Tuning a minibinder against an SseB N-terminal domain-containing protein

The target, an SseB protein N-terminal domain-containing protein from Actinomycetes: MSSPDSGRPLPHSLDAPADDGLPDPGLEQAIGEWATASGDTSGHQRAVIEAFRIARLYVPAVSPERDRIGMVALRREDGMTAIALFTSIDRLTAWKPEARPLPHLGSVVAAMAKEDGHTMCVIDIDGPITATLPIEAILAD

The starting binder, 85 residues long: MPAFSLGSPRDRDREWEAYIVPYSSPESERIRERAIELFRSLGISPSDASQEEARRRLREELGMEASPRLDRQISFAALLLAESQ

Predicted starting complex, target first:
């Protein structure tokens, strides 16, 4: 009975796919191809950026109490900060089980991260492949 | 310019330390409260708020320009509604 209530969607409603919590296939493929590449990877990096912009990604949120809502971010010893992002709900849950997944389009989350003063996005920390992307590259036209 | 990198969780890049960034300013709270009220009055499910189309509708109904600040508060509103459900 978990079938989608839109089981008979009109043609227009089919163009808004439900969030299934799984990795965006284009982004997953682009990262995988980068991971297996040899030599000059600049084209692979651009392909990942392009796929990232249009992919659904999960941001780890915490809400311990009423006014204590926040997002989990990352920092290094040198003071650099990054937004933590996950390609799937399972990868987020494996990293920090208490966090709740907030889905966002990659281009939107990069803009949010820039406003927070972050310079990097770290995708799938502790996952099978961890990718780190400069926010500046994501937001460049 | 910061560099792209790709690695496993056992690389030196695992030096990242997690921390929580709170969002509790009075302005943020007001925006979040308005978003919650709008979710309820329009009947938009918190799970639908993950879709870009639902988010655009909420921004239009709020009468606010798209911005990362607004989008973040919409997401927190959806989270809080899902928690209360």
């Amino acid at each position: 009975m978990s079938s989608p209530d839109s089981g008979r969607p009109l043609p227009h409603s089919l163009d808004a796919p439900a969030d299934d919590g799984l990795p965006d296939p284009g982004l997953e493929q682009a990262i995988g191809e980068w991971a297996t590449a040899s030599g000059d990877t600049s084209g692979h990096q651009r392909a990942v950026i392009e796929a990232f912009r249009i992919a659904r990604l999960y941001v780890p949120a915490v809400s311990p109490e009423r006014d204590r809502i926040g997002m989990v971010a990352l920092r290094r010893e040198d003071g650099m900060t990054a937004i933590a992002l996950f390609t799937s709900i399972d990868r987020l849950t494996a990293w920090k089980p208490e966090a709740r997944p907030l889905p966002h389009l990659g281009s939107v989350v990069a803009a949010m991260a820039k406003e927070d003063g972050h310079t990097m996005c770290v995708i799938d920390i502790d996952g099978p492949i961890t990718a780190t992307l400069p926010i500046e590259a994501i937001l460049a036209d | 310019m910061p560099a792209f990198s790709l690695g496993s969780p056992r690389d030196r890049d695992r030096e990242w330390e997690a921390y929580i960034v709170p969002y509790s300013s009075p302005e943020s709270e007001r925006i979040r409260e308005r978003a919650i009220e709008l979710f309820r009055s329009l009947g938009i499910s918190p799970s639908d708020a993950s879709q870009e189309e639902a988010r655009r509708r909420l921004r239009e109904e709020l009468g606010m320009e798209a911005s990362p600040r607004l989008d973040r508060q919409i997401s927190f509103a959806a989270l809080l509604l899902a928690e209360s459900q």

The site spans two exposed strand edges. Binder residues 5 and 7 pair with the target's backbone at Thr132 and Thr130, while binder residues 17 to 23 run alongside the target from Arg75 to Ile69. A binder helix lies across the target's Leu102, Val108 and Met112. All structures and binding effects here are computed predictions, with no laboratory measurements behind them.

Each variant is compared with the reference, the best design so far, which is initially the starting binder. Substitutions are always in the binder.

Tyrosine in place of Met1, together with leucine in place of Trp16, is predicted to be harmless, and the reference stays. The tyrosine gives up methionine's contacts with the target's Pro134, Glu136 and Ala137. The leucine still meets target residues Leu74 to Arg76 but no longer reaches Met80, Thr81, Ala82 or Val122. A new salt bridge from the binder's Arg10 to the target's Asp126 may offset these losses.

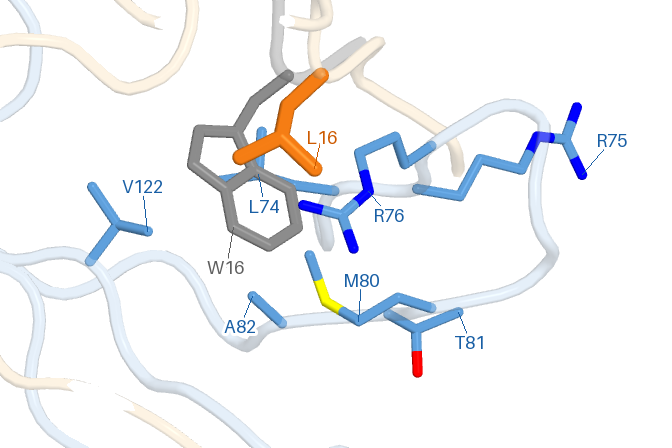
Leucine (new, orange) in place of Trp16 (old, gray), with target residues in blue, including Leu74, Arg76 and Val122. In every panel, a dashed line is a polar contact in that particular model; some don't hold up in repeat predictions, and the text doesn't count them.

Lysine in place of Glu17 is predicted to be neutral and is not kept. Either residue hydrogen bonds to the target's Arg75 through its backbone, which probably explains why even a reversed charge matters so little.

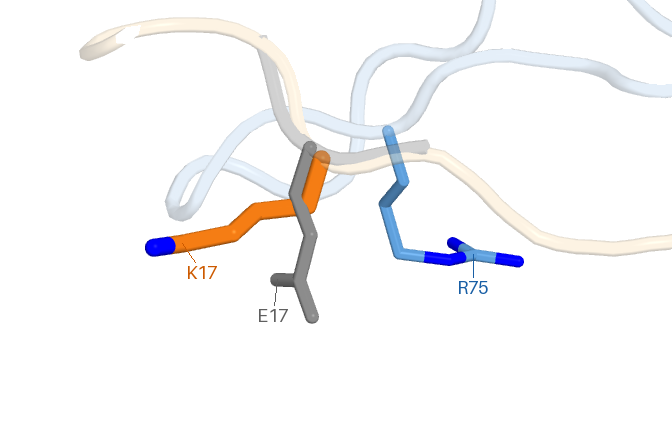
Lysine in place of Glu17, beside the target's Arg75.

Combining that lysine with alanine in place of Pro2 also leaves predicted binding about the same. The backbone bond to the target's Arg75 holds, while the alanine leaves the target's Met120 and only grazes Pro134. The reference is unchanged.

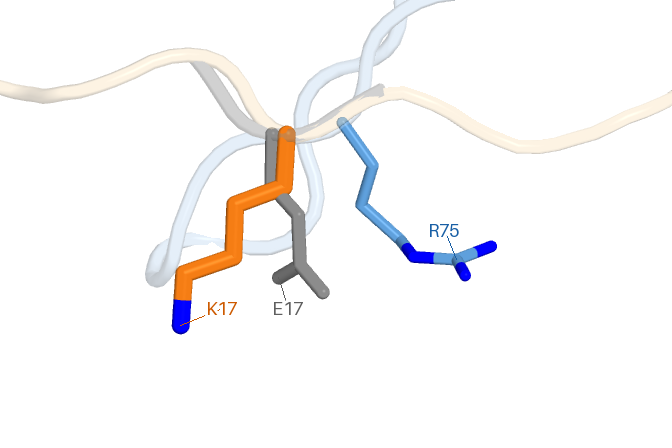
Lysine in place of Glu17, with the target's Arg75.

Phenylalanine in place of Gly7 and leucine in place of Asp71 are predicted to be harmless, and neither is adopted. Position 7 keeps its backbone bond to the target's Thr130, and leucine rests on the target's Val108 as aspartate did. A greasy side chain might seem a better partner for valine, but it finds no additional contact.

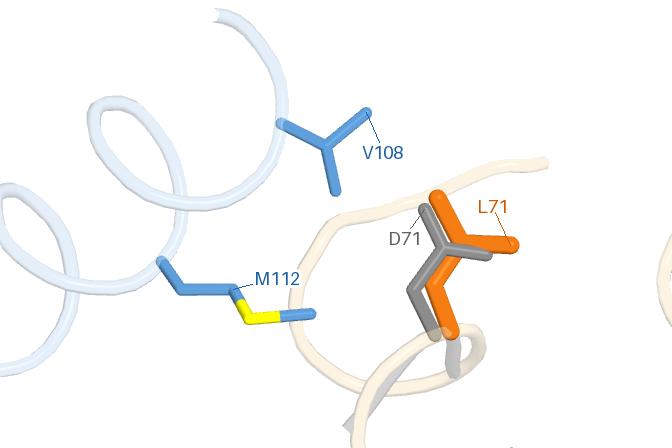
Leucine in place of Asp71, near the target's Val108 and Met112.

Alanine in place of Ser5 makes no real difference to the prediction, so serine stays. The bond to the target's Thr132 comes from the backbone and survives removal of the hydroxyl.

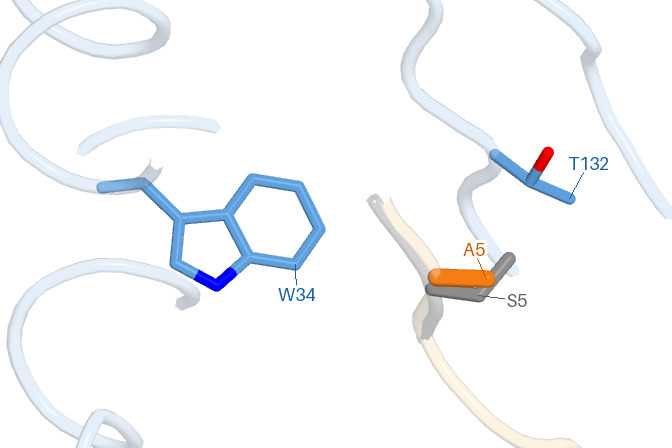
Alanine in place of Ser5, with the target's Trp34 and Thr132.

Aspartate in place of both Ser24 and Glu52 is predicted to be helpful, and this variant becomes the reference. Serine only brushed the target's Asp67, whereas Asp24 lies against the target's Arg68, forms a salt bridge with it and hydrogen bonds to the backbone of Ile69. Position 52 trades a glancing contact with the target's Val108 for a spot near the target's like-charged Asp15. The new charge pair is the likelier source of the gain, though neither substitution is tested alone.

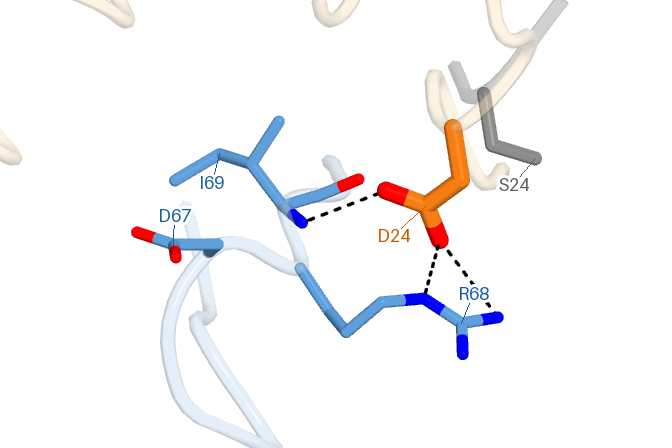
Aspartate in place of Ser24, beside the target's Asp67, Arg68 and Ile69.

Glutamate in place of Asp13, with phenylalanine in place of Val21, is predicted to be harmful and is dropped. Neither acid at position 13 has a steady target contact. Phe21 keeps the backbone bond to the target's Met71 and reaches Asp116 and His118, but the binder's Tyr23 loses its backbone bond to the target's Ile69 and its contact with Gly70. The bulky ring may be dislodging the end of the strand.

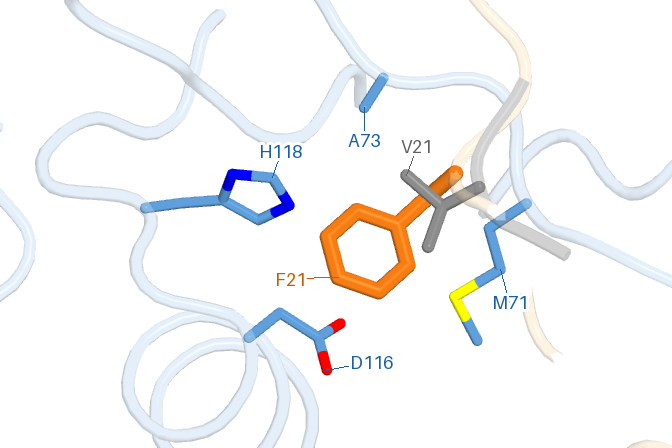
Phenylalanine in place of Val21, among the target's Met71, Ala73, Asp116 and His118.

The prediction also worsens with methionine in place of Pro2 and serine in place of Val21, so both are discarded. Met2 settles against the target's Met80, Met120 and Pro134, and Ser21 retains its backbone bond. Yet the binder's Tyr23 again loses its bond to the target's Ile69, along with contacts to Gly70 and Met71. Serine favors strands less than valine does, so position 21 may need the right shape to keep its neighbors aligned.

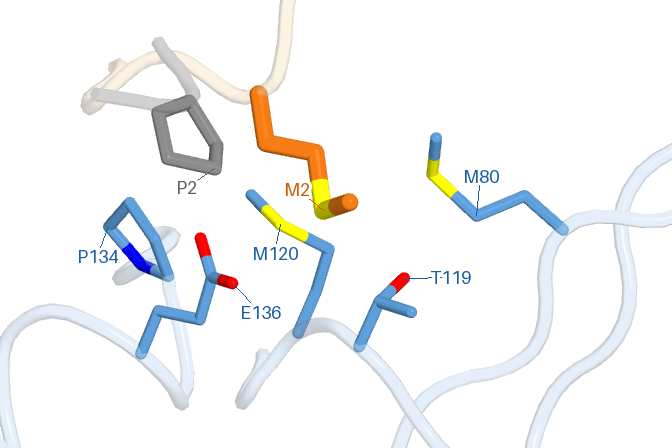
Methionine in place of Pro2, near the target's Met80, Met120 and Pro134.

Serine in place of Trp16, paired with aspartate in place of Glu17, is predicted to be harmful, and the reference stands. Asp17 preserves the backbone bond to the target's Arg75. Serine, however, hardly reaches target residues Leu74 to Arg76 and leaves the rest of tryptophan's pocket empty. Since leucine was tolerated earlier, position 16 plausibly needs some hydrophobic bulk.

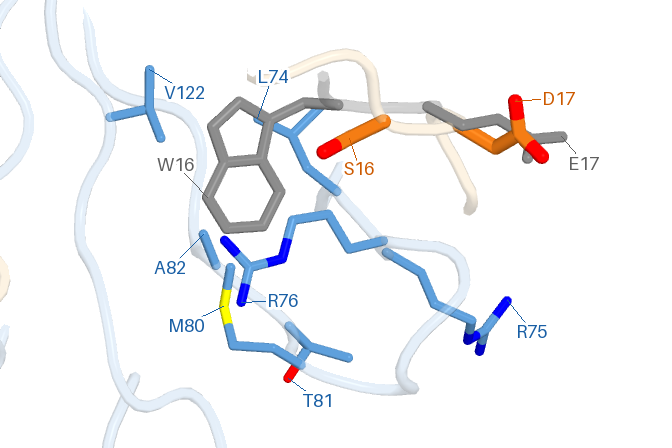
Serine in place of Trp16 and aspartate in place of Glu17, with target residues including Leu74, Arg75, Arg76 and Val122.

Phenylalanine in place of Leu6 and isoleucine in place of Val21 come out as harmless in the prediction and are not retained. Phe6 stays on the target's Trp34 and Ala35 but loses Ala131. Ile21 keeps its backbone bond and adds contact with the target's Ala73. Like valine, isoleucine branches close to the backbone, which fits the idea that shape matters here.

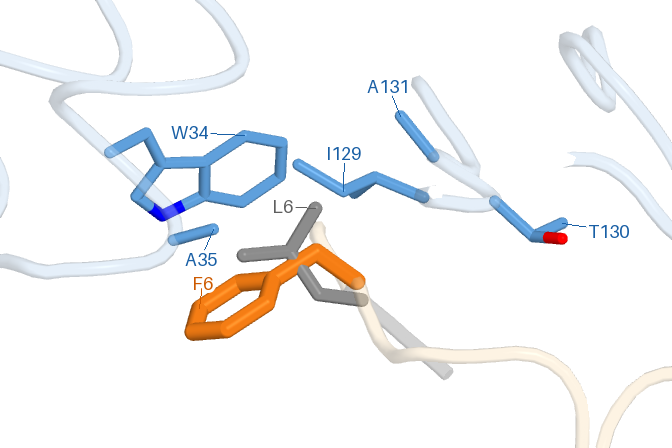
Phenylalanine in place of Leu6, near the target's Trp34, Ala35 and Ala131.

Tryptophan in place of Pro22 is predicted to be helpful and joins the reference. Proline made only faint contact with the target's Ile69 and Gly70. The broad indole ring covers those residues as well as Val62, Pro64 and Arg68, and the binder's Ile20 gains contact with the target's Gly70. This substitution comes alone, so the credit is its own, most likely for burying a largely nonpolar patch.

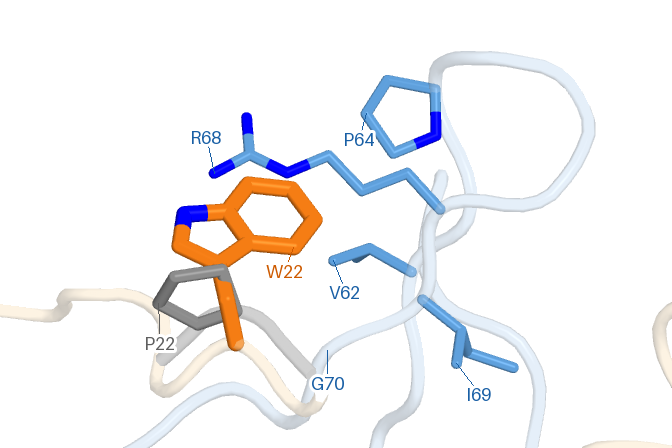
Tryptophan in place of Pro22, with the target's Val62, Pro64, Arg68, Ile69 and Gly70.

With alanine in place of Pro2 and phenylalanine in place of Gly7, predicted binding holds level and the reference stays. Alanine lets go of the target's Met120 and Pro134, while phenylalanine leans on the target's Thr130 and keeps the backbone bond. Either these changes cancel or neither counts for much.

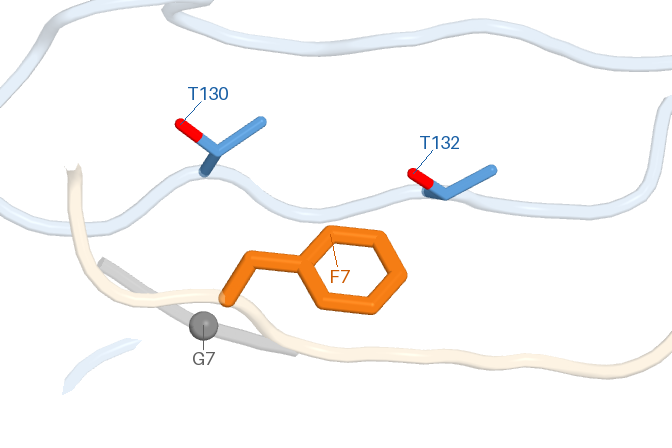
Phenylalanine in place of Gly7, beside the target's Thr130 and Thr132.

Threonine in place of Phe4, with tryptophan in place of Arg14, is predicted to be harmless and is not carried forward. Phenylalanine sat among the target's Trp34, Gln45, Ile49, Leu133, Pro134 and Ala137, but threonine moves to Ile129 and Thr130. The binder's first strand pairs differently, with Leu6 now bonding to the target's Thr130 and Thr132. Meanwhile Trp14 replaces a like-charge encounter with the target's Arg76 by lying against Arg76, Glu77 and Asp78. These new contacts may compensate for the vacated pocket.

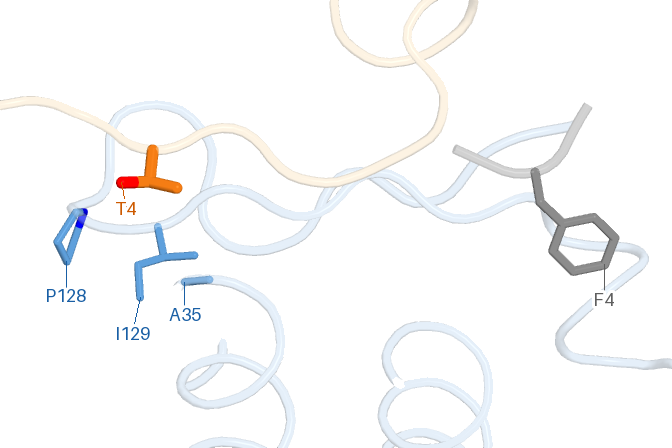
Threonine in place of Phe4, with the old binder laid onto the new pose, near the target's Ala35, Pro128 and Ile129.

Glutamate in place of Tyr23 and leucine in place of Arg32 are predicted to be harmful, and both are set aside. Glu23 keeps the backbone bond to the target's Ile69 but loses tyrosine's contacts with Gly70, Met71 and Asp116, including a hydrogen bond to that aspartate. Leu32 loses arginine's contact with the target's Ile69, and a salt bridge from the binder's Arg69 to the target's Glu115 disappears. The contacts do not single out which loss matters.

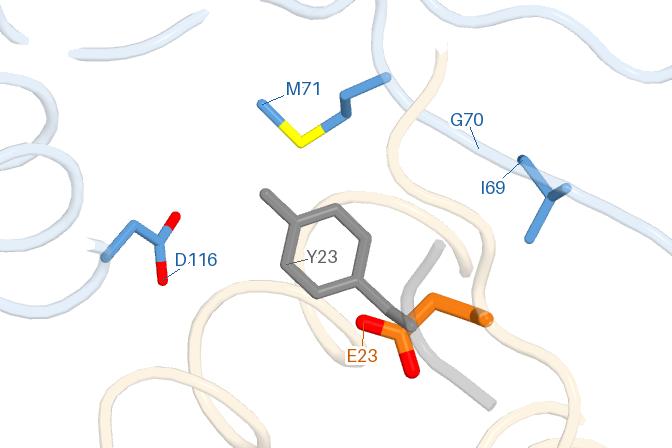
Glutamate in place of Tyr23, with the target's Ile69, Gly70, Met71 and Asp116.

Aspartate in place of Tyr23, together with tyrosine in place of Leu79, is predicted to be helpful, making this the new reference. Asp23 sheds the same side-chain contacts that glutamate did. Tyr79 retains leucine's contacts with the target's Ile69, Arg100 and Leu102, extends to Ala61, Val62 and Ser63, and hydrogen bonds to the Ser63 backbone. The binder's Glu15 also gains a salt bridge with the target's Arg76. A longer ring with a polar tip probably drives the gain, though the pair is never separated. Losing Tyr23 is evidently affordable in this setting.

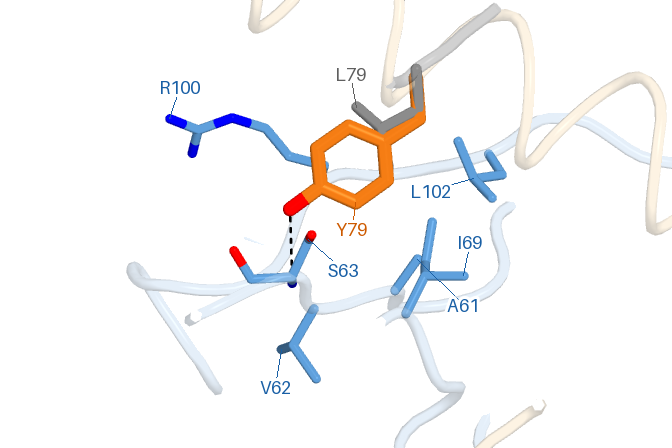
Tyrosine in place of Leu79, among the target's Ala61, Val62, Ser63, Ile69, Arg100 and Leu102.

Alanine in place of Ser5 plus phenylalanine in place of Gly7 is predicted to be neutral, and the reference remains. The backbone bonds to the target's Thr132 and Thr130 persist, although the binder's Pro9 slips off the target's Asp126.

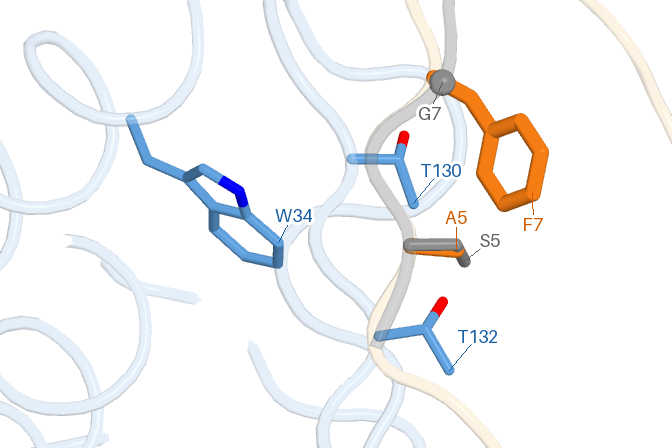
Alanine in place of Ser5 and phenylalanine in place of Gly7, with the target's Trp34, Thr130 and Thr132.

Alanine in place of both Pro2 and Ser5 is predicted to be harmless and is not kept. Ala2 touches the target's Met120 as proline did, and Ala5 holds the backbone bond to the target's Thr132.

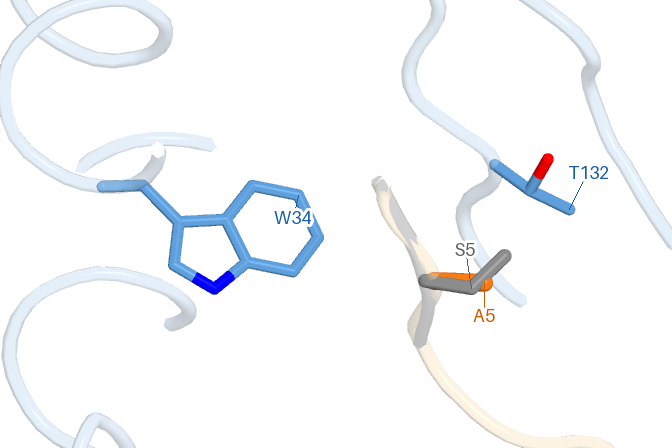
Alanine in place of Ser5, near the target's Trp34 and Thr132.

The best design overall carries Trp22, Asp23, Asp24, Asp52 and Tyr79. It is predicted to bind far better than the starting binder, with a confidently modelled interface.

Its sequence: MPAFSLGSPRDRDREWEAYIVWDDSPESERIRERAIELFRSLGISPSDASQDEARRRLREELGMEASPRLDRQISFAAYLLAESQ

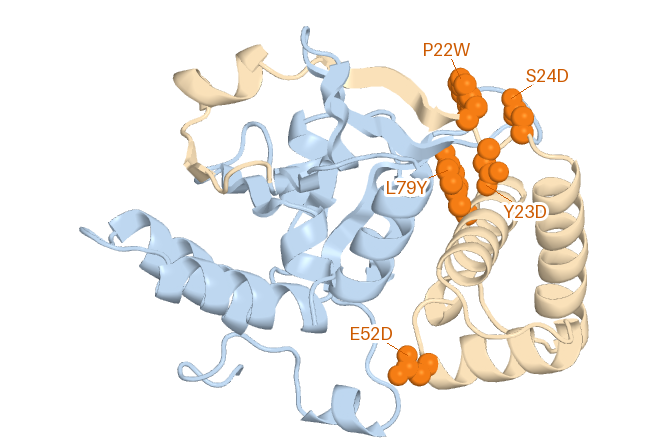
The final complex, with the target in pale blue, the binder in pale orange and side chains that differ from the start as orange spheres.

The predictions favor a binder that pairs with both of the target's strand edges and builds on the surface from Ala61 to Gly70. That surface suits tryptophan at binder position 22 and, on the evidence of paired substitutions, tyrosine at 79 and aspartate at 24, facing the target's Arg68. Position 16 appears to need a sizeable hydrophobic side chain, and position 21 valine or isoleucine. The binder's Phe4 and Leu6 cover the patch around the target's Trp34, though both can be replaced without predicted loss. Along the helix, the binder's Phe76 meets the target's Ile69 and Leu102, while Arg72 and Glu83 form salt bridges with the target's Asp116 and Arg100. Those helix positions were never varied.

Binder positions 5, 7 and 17 work mainly through their backbones, and the side chains tried there bring no predicted gain. The predictions argue against serine at 16, phenylalanine or serine at 21, and glutamate at 23 combined with leucine at 32. Above all, they disfavor changes that loosen the backbone pairing with the target's Ile69, even when new contacts appear elsewhere.